The target is a putative quinol monooxygenase from Asaia.

Target sequence: MRKRSDSGPSPKRRIFLSAKSCVSAIVTVADDHHSACCTLLRDIAVLARQDAGCLRFVVYEDRENRGRFAINEEWEDEVSLQHHLETDHVLKVFDEIGKLGGKIENMWCAIVE

Starting binder sequence: SRQEEILESILEKLAQNPDPDEPSRGSLGRALMALNIAESLVKANPDSERYKRLAEEVAEIVKEVKAKQ

A model of the two together, with the target as the first chain:
Amino acid sequence: MRKRSDSGPSPKRRIFLSAKSCVSAIVTVADDHHSACCTLLRDIAVLARQDAGCLRFVVYEDRENRGRFAINEEWEDEVSLQHHLETDHVLKVFDEIGKLGGKIENMWCAIVE
Amino acid sequence: SRQEEILESILEKLAQNPDPDEPSRGSLGRALMALNIAESLVKANPDSERYKRLAEEVAEIVKEVKAKQ
Repeated sequence: MRKRSDSGPSPKRRIFLSAKSCVSAIVTVADDHHSACCTLLRDIAVLARQDAGCLRFVVYEDRENRGRFAINEEWEDEVSLQHHLETDHVLKVFDEIGKLGGKIENMWCAIVE
Repeated sequence: SRQEEILESILEKLAQNPDPDEPSRGSLGRALMALNIAESLVKANPDSERYKRLAEEVAEIVKEVKAKQ
């Protein structure tokens, strides 16, 4: 007789136990750096989606302001987000955007339900 | 807060001597990450003089790092 049992996840509490960590970011570079920034953001999106706990990572460019990008992220928890922020590829993106003279603004968000 | 813990970790790494082979590599990225987090803390806590002062300090670090690039 084979026994294989593992408790399912506990029911989540309304705010803490289901507290996904969300980030909404704006990245802005000068118009002539638009193409380079787009490449950087496309590349980080691919890598971020492979980071443990990434639920969503989407990049948009502002149609009215070339070189202005919105990034919307969703992570399983704060630990997953912290590990993502500590990766070399995130550090590299910040470094490269900084070399382009760009600005990065984050909002650390909760989902409005 | 988790944001504050991440910021402290980044600032500790900035304060350490960089790799002798690449003394400025990563410093701009770390400084910008620190500024990003510090500004978010100020926005979330507009009455906090501590966070406001921290963000001003980090902004000066960013200027210093850019001057060395």

All structures here are computed, as is every verdict on whether a mutation strengthens, weakens or preserves binding.

The first variant combines R2Y, in the binder's first helix, with G29N, in its second. According to the prediction, the pair makes the binder much worse at holding the target. In the starting design, R2 rests against the target's E78 and hydrogen bonds to its Q82, while the backbone of G29 hydrogen bonds to the target's D95. The variant cannot be placed on the target reliably. A glycine whose backbone comes this close may leave little room for a side chain, but either mutation could be responsible. The starting design remains the parent, the design on which the next variant is built.

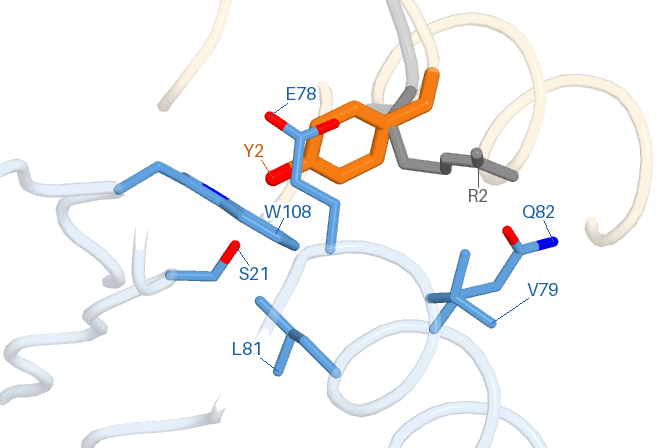
R2Y, laid onto the parent's pose near target residues E78, L81 and Q82, with the old side chain in gray, the new one in orange and the target's residues in blue. Dashes in these pictures mark polar contacts in a single prediction; the description keeps to bonds found in a majority of the models.

Next comes R30V, in the second helix. According to the structural model, it greatly decreases binding. The parent's R30 lies against the target's L91, whereas the valine variant finds no convincing bound position. Valine is hydrophobic, but it is short, uncharged and branched close to the backbone, so it may lack the reach of arginine while also suiting the helix less well. The parent keeps R30.

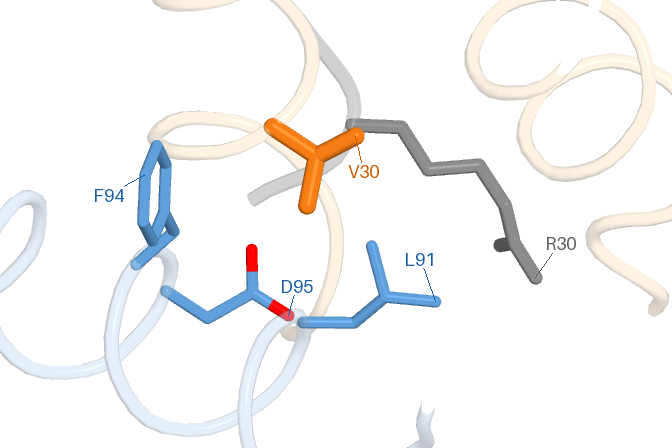
R30V with target residues L91, F94 and D95.

The following variant pairs R2I with G26N, in the loop before the second helix. With both in place, the target is predicted to be engaged better than by the parent. I2 gives up the hydrogen bond to the target's Q82 but stays against E78 and adds L81, a natural partner for a hydrophobic side chain. Where G26 only grazed the target's L91, N26 settles against L91 and K92.

Elsewhere, the backbone of binder L28 gains a hydrogen bond to the target's D95, while binder M33 loses touch with V90 and binder S40 loses its hydrogen bond to the backbone of N106. The new contacts seem to outweigh those lost, although the credit cannot be divided between the mutations. Both are carried forward in the new parent.

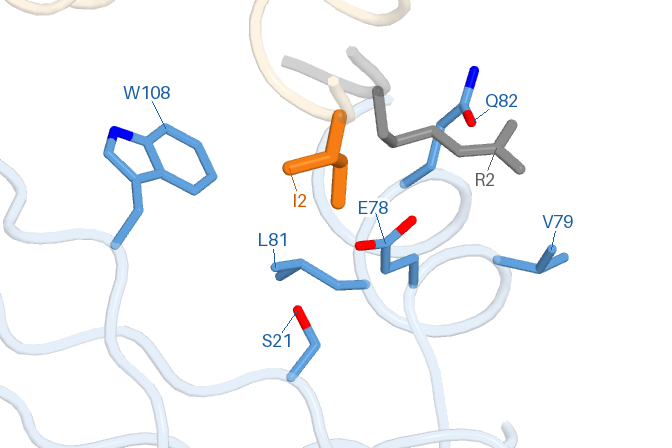
R2I with target residues E78, L81 and Q82.

M33T changes the middle of the second helix. Its computed outcome is a large loss of binding. The parent's M33 lies against a hydrophobic patch formed by the target's L85, L91 and F94, and with threonine there is no dependable model of the complex. A long, flexible, nonpolar side chain can mold itself to such a patch, which a short, partly polar one probably cannot fill. Methionine stays.

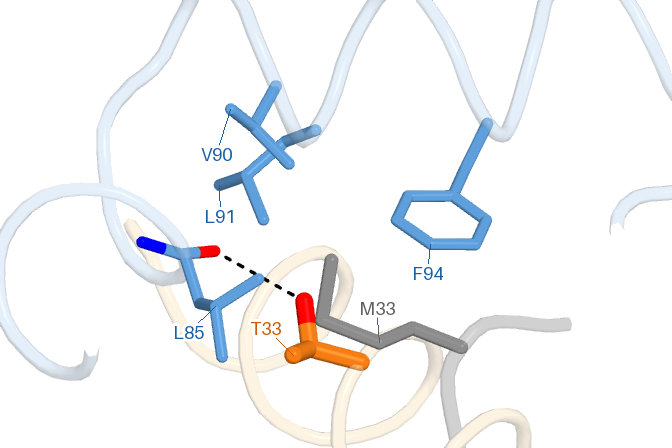
M33T with target residues L85, V90, L91 and F94.

Back in the loop, the N26V change is predicted to hurt binding badly. Asparagine contacts the target's L91 and K92, whereas valine contacts D95 instead, and the hydrogen bond from the backbone of binder L28 to D95 disappears. Glycine and asparagine both tolerate backbone shapes that are difficult for valine, so the mutation may disturb how the loop leads into the helix. N26 is retained.

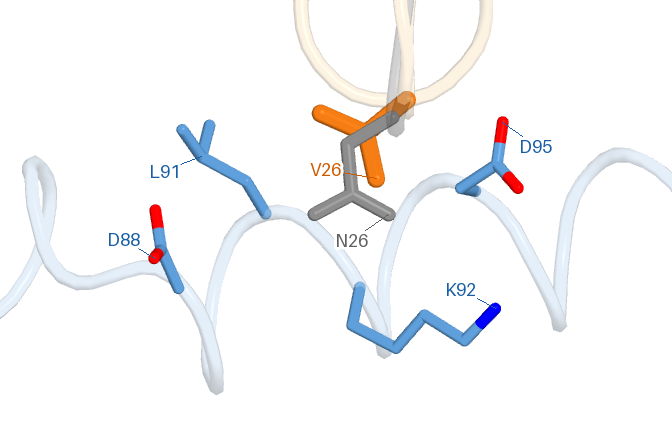
N26V with target residues D88, L91, K92 and D95.

With Q3D in its first helix, the binder is expected to hold the target more loosely. Q3 lies against the target's W108, which D3 scarcely reaches. Aspartate is one carbon shorter and negatively charged, and is likely a poorer partner for the broad aromatic surface of tryptophan. The parent keeps its glutamine.

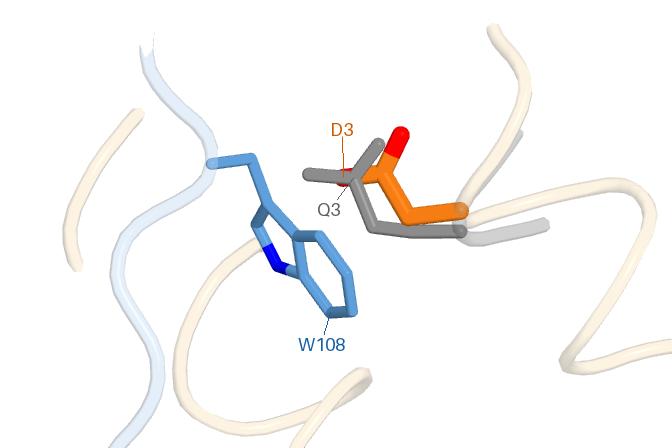
Q3D with target residue W108.

L32G removes a side chain from the second helix. According to the prediction, this makes the binder far worse at holding the target. L32 only brushes the target's F94 and G98, and glycine retains just a faint contact with F94. The backbone hydrogen bond from binder G29 to the target's D95 is also lost. Since leucine favors a helix and glycine loosens one, L32 may matter more for shaping this segment than for touching the target. It stays in the parent.

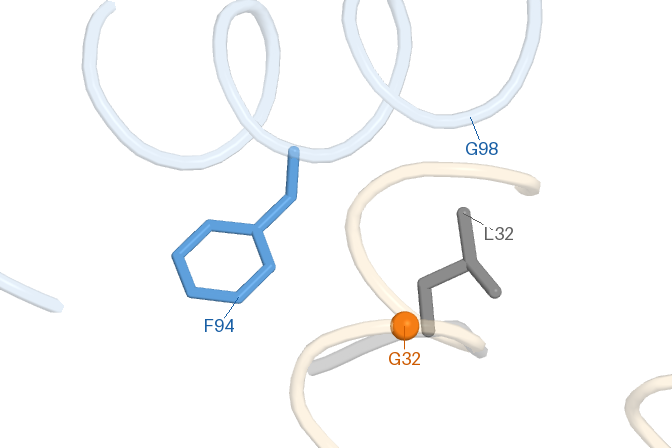
L32G with target residues F94 and G98.

The next mutation is S9R, in the first helix. In the structural model, it increases binding. S9 hydrogen bonds to the target's E86, while R9 lies against that glutamate and forms a salt bridge with it. The gain plausibly comes from replacing a small polar group with a long side chain of complementary charge. This variant becomes the parent.

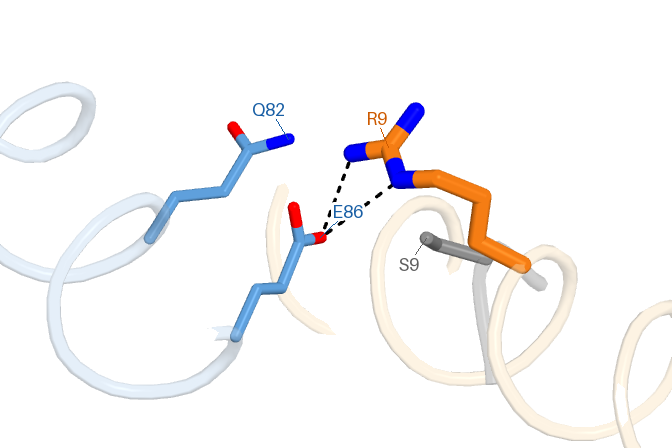
S9R with target residues Q82 and E86.

R30K swaps one positive side chain for another in the second helix. With it in place, the modelled binder engages the target better than the parent does. Both residues lie against the target's L91, so the contacts do not explain the gain. Together with R30V, the result suggests that this position suits a long, flexible, positively charged residue. K30 is carried forward.

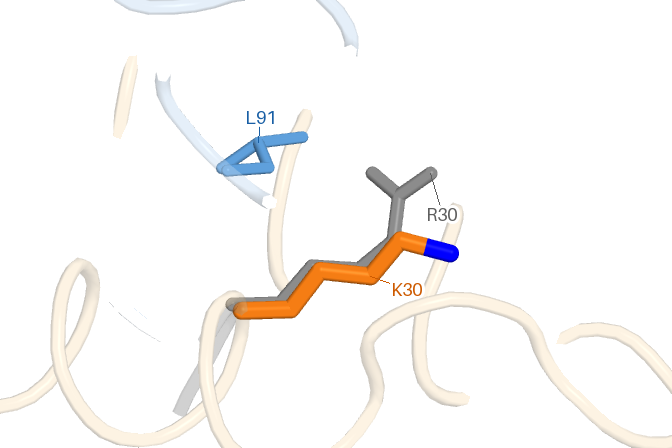
R30K with target residue L91.

The next variant combines K13L, in the first helix, with L28K, in the second. The predicted outcome is a large loss of binding. K13 has only a glancing contact with the target's E86, and L13 an equally faint one with L91. K28 preserves the backbone hydrogen bond to the target's D95 but loses the leucine's packing against G98 and K99. The salt bridge between binder R9 and target E86 also disappears.

A lysine at position 28 could be repelled by the target's K99, and removing K13 takes a positive charge away from the neighborhood of E86. Either could contribute, and neither mutation is kept.

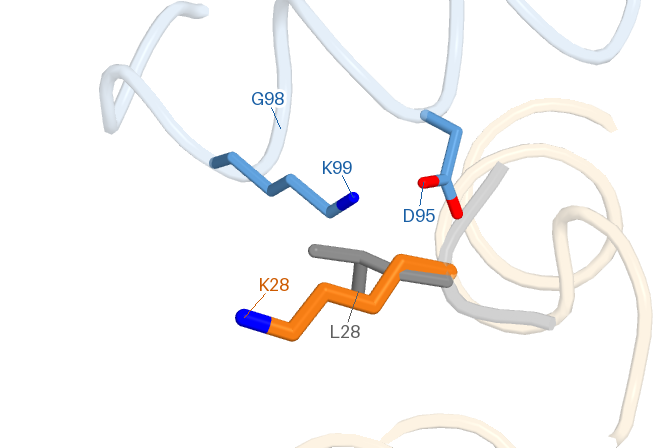
L28K with target residues D95, G98 and K99.

At the binder's N-terminus, the S1D change is predicted to be essentially neutral for binding. S1 hardly meets the target's M1, and D1 has no persistent contact with the target. This end of the chain seems too peripheral for an added charge to matter. The parent is unchanged.

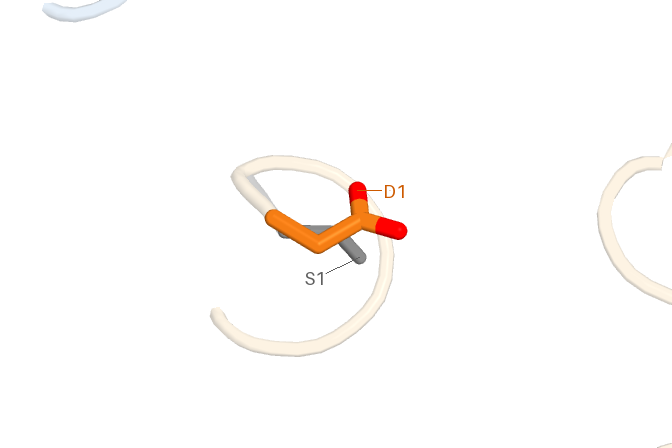
S1D, with no target residue close enough to be drawn.

With L32Y in the second helix, the binder is expected to hold the target much more loosely. In place of leucine's light contacts with the target's F94 and G98, tyrosine presses against G98. Binder R25 gains a salt bridge with the target's D88, and binder N36 gains contact with F94. These additions do not account for the loss, though the bulky ring and its hydroxyl may fit poorly so close to the target's helix. L32 remains.

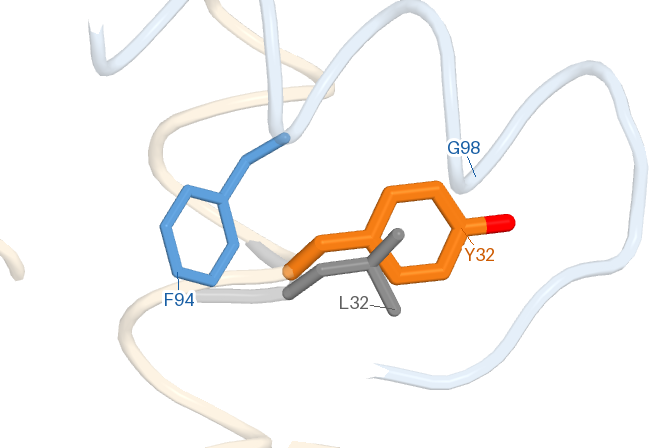
L32Y with target residues F94 and G98.

N26I returns to the loop. According to the prediction, it makes the binder worse at holding the target. In the current parent, N26 contacts the target's L91, K92 and D95, and isoleucine reaches the same residues. Binder I6 even gains contact with the target's E86, and binder N36 with F94, so the contacts offer no explanation. Isoleucine, like valine, is nonpolar and branched near the backbone, which may suit neither the loop nor its charged neighbors on the target. Asparagine stays.

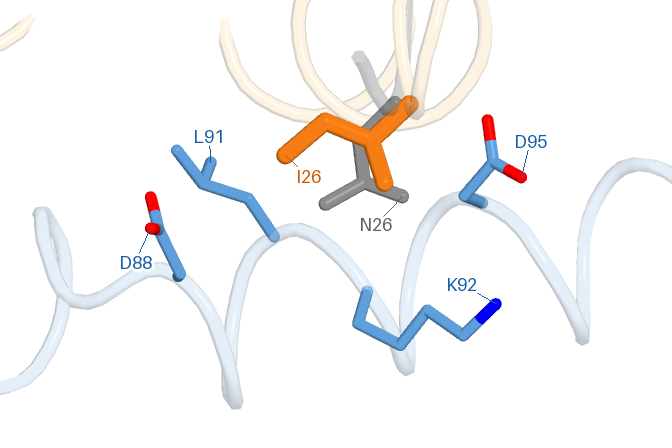
N26I with target residues D88, L91, K92 and D95.

L32F places phenylalanine in the second helix. According to the structural model, it decreases binding. Whereas leucine just skims the target's F94 and G98, the ring packs against F94, I97, G98, K103 and I104, and binder N36 again picks up F94. Here a wider contact surface does not bring a better prediction. With glycine and tyrosine also faring worse, the position appears to prefer a medium-sized aliphatic side chain, and the parent keeps leucine.

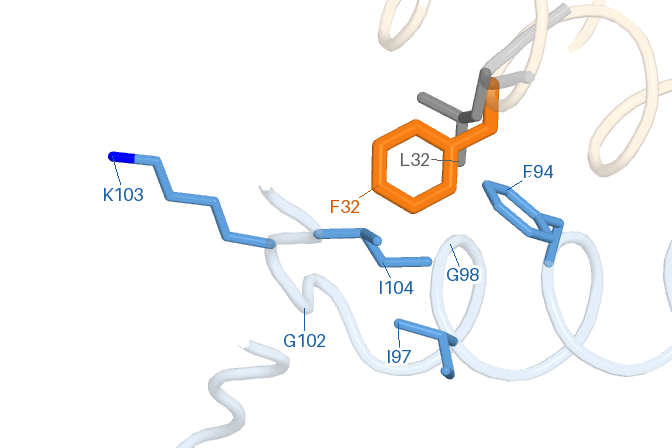
L32F with target residues F94, I97, G98, K103 and I104.

Another variant joins N26V in the loop with L32W in the second helix. With both in place, the target is predicted to be engaged far less well than by the parent. N26 lies against the target's L91, K92 and D95, and L32 lightly meets F94 and G98, but the variant has no trustworthy bound arrangement. N26V alone was already very damaging in an earlier parent, so tryptophan's share is unknown, although the other aromatic residues at position 32 also did poorly. Neither mutation is adopted.

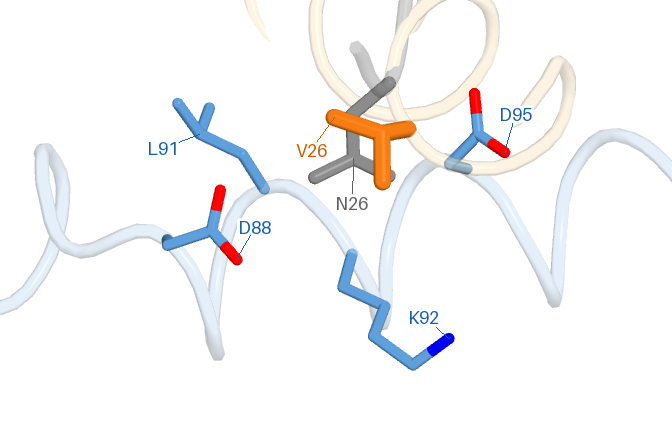
N26V, laid onto the parent's pose, with target residues D88, L91, K92 and D95.

S1G removes the side chain at the binder's N-terminus. The computed outcome is no real change in binding. Serine's fleeting contact with the target's M1 gives way to no lasting contact. As with S1D, this suggests that the position contributes little, and the parent keeps S1.

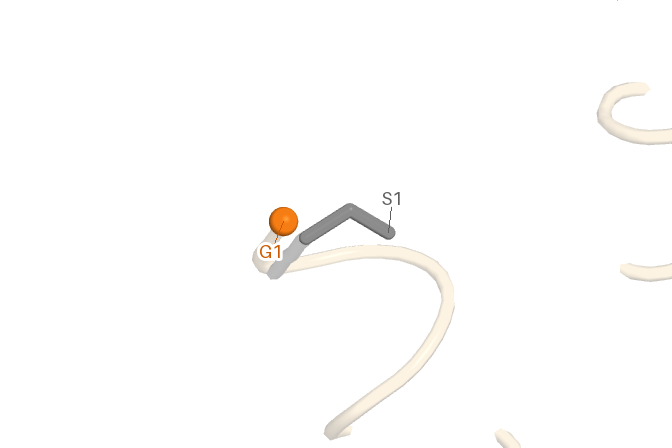
S1G, with no target residue close enough to be drawn.

The best design overall carries R2I, S9R, G26N and R30K. It is predicted to bind far better than the starting design, and its interface is modelled with confidence.

Final binder sequence: SIQEEILERILEKLAQNPDPDEPSRNSLGKALMALNIAESLVKANPDSERYKRLAEEVAEIVKEVKAKQ

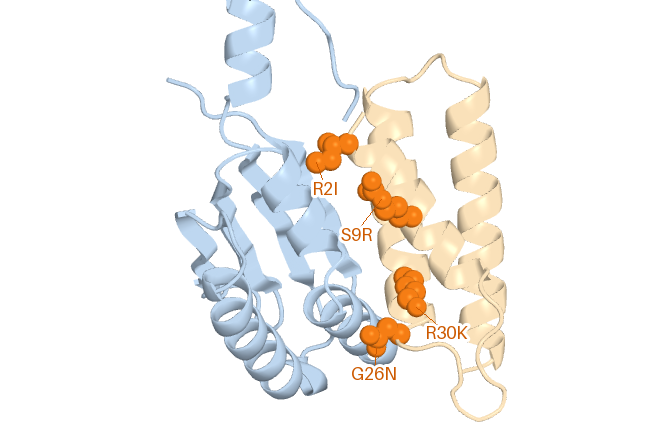
The final complex, with the target in pale blue, the binder in pale orange and the side chains that differ from the start as orange spheres.

The predictions favor a binder that combines hydrophobic packing with well-placed polar groups. In the second helix, they favor a long nonpolar M33 against the target's L85, L91 and F94, lysine at position 30 against L91, and a medium-sized leucine at position 32. The backbones of binder L28 and G29 hydrogen bond to the target's D95, with the L28 side chain against G98 and K99, while binder N36 hydrogen bonds to N106 and the backbone of I104. In the preceding loop, the polar N26, against the target's L91, K92 and D95, is preferred to valine or isoleucine.

In the first helix, the predictions favor a positive R9 paired with the target's E86 and a neutral Q3 against W108. Binder I2 and I6 provide nonpolar packing at the target's E78 and Q82, although I2 was introduced only together with N26. Position 1 appears tolerant.

The predictions disfavor short branched residues at binder positions 30 and 33, aspartate at position 3, and glycine or aromatic rings at position 32, even when a ring touches more of the target. R2Y with G29N, and K13L with L28K, are also disfavored, but are known to be so only as pairs.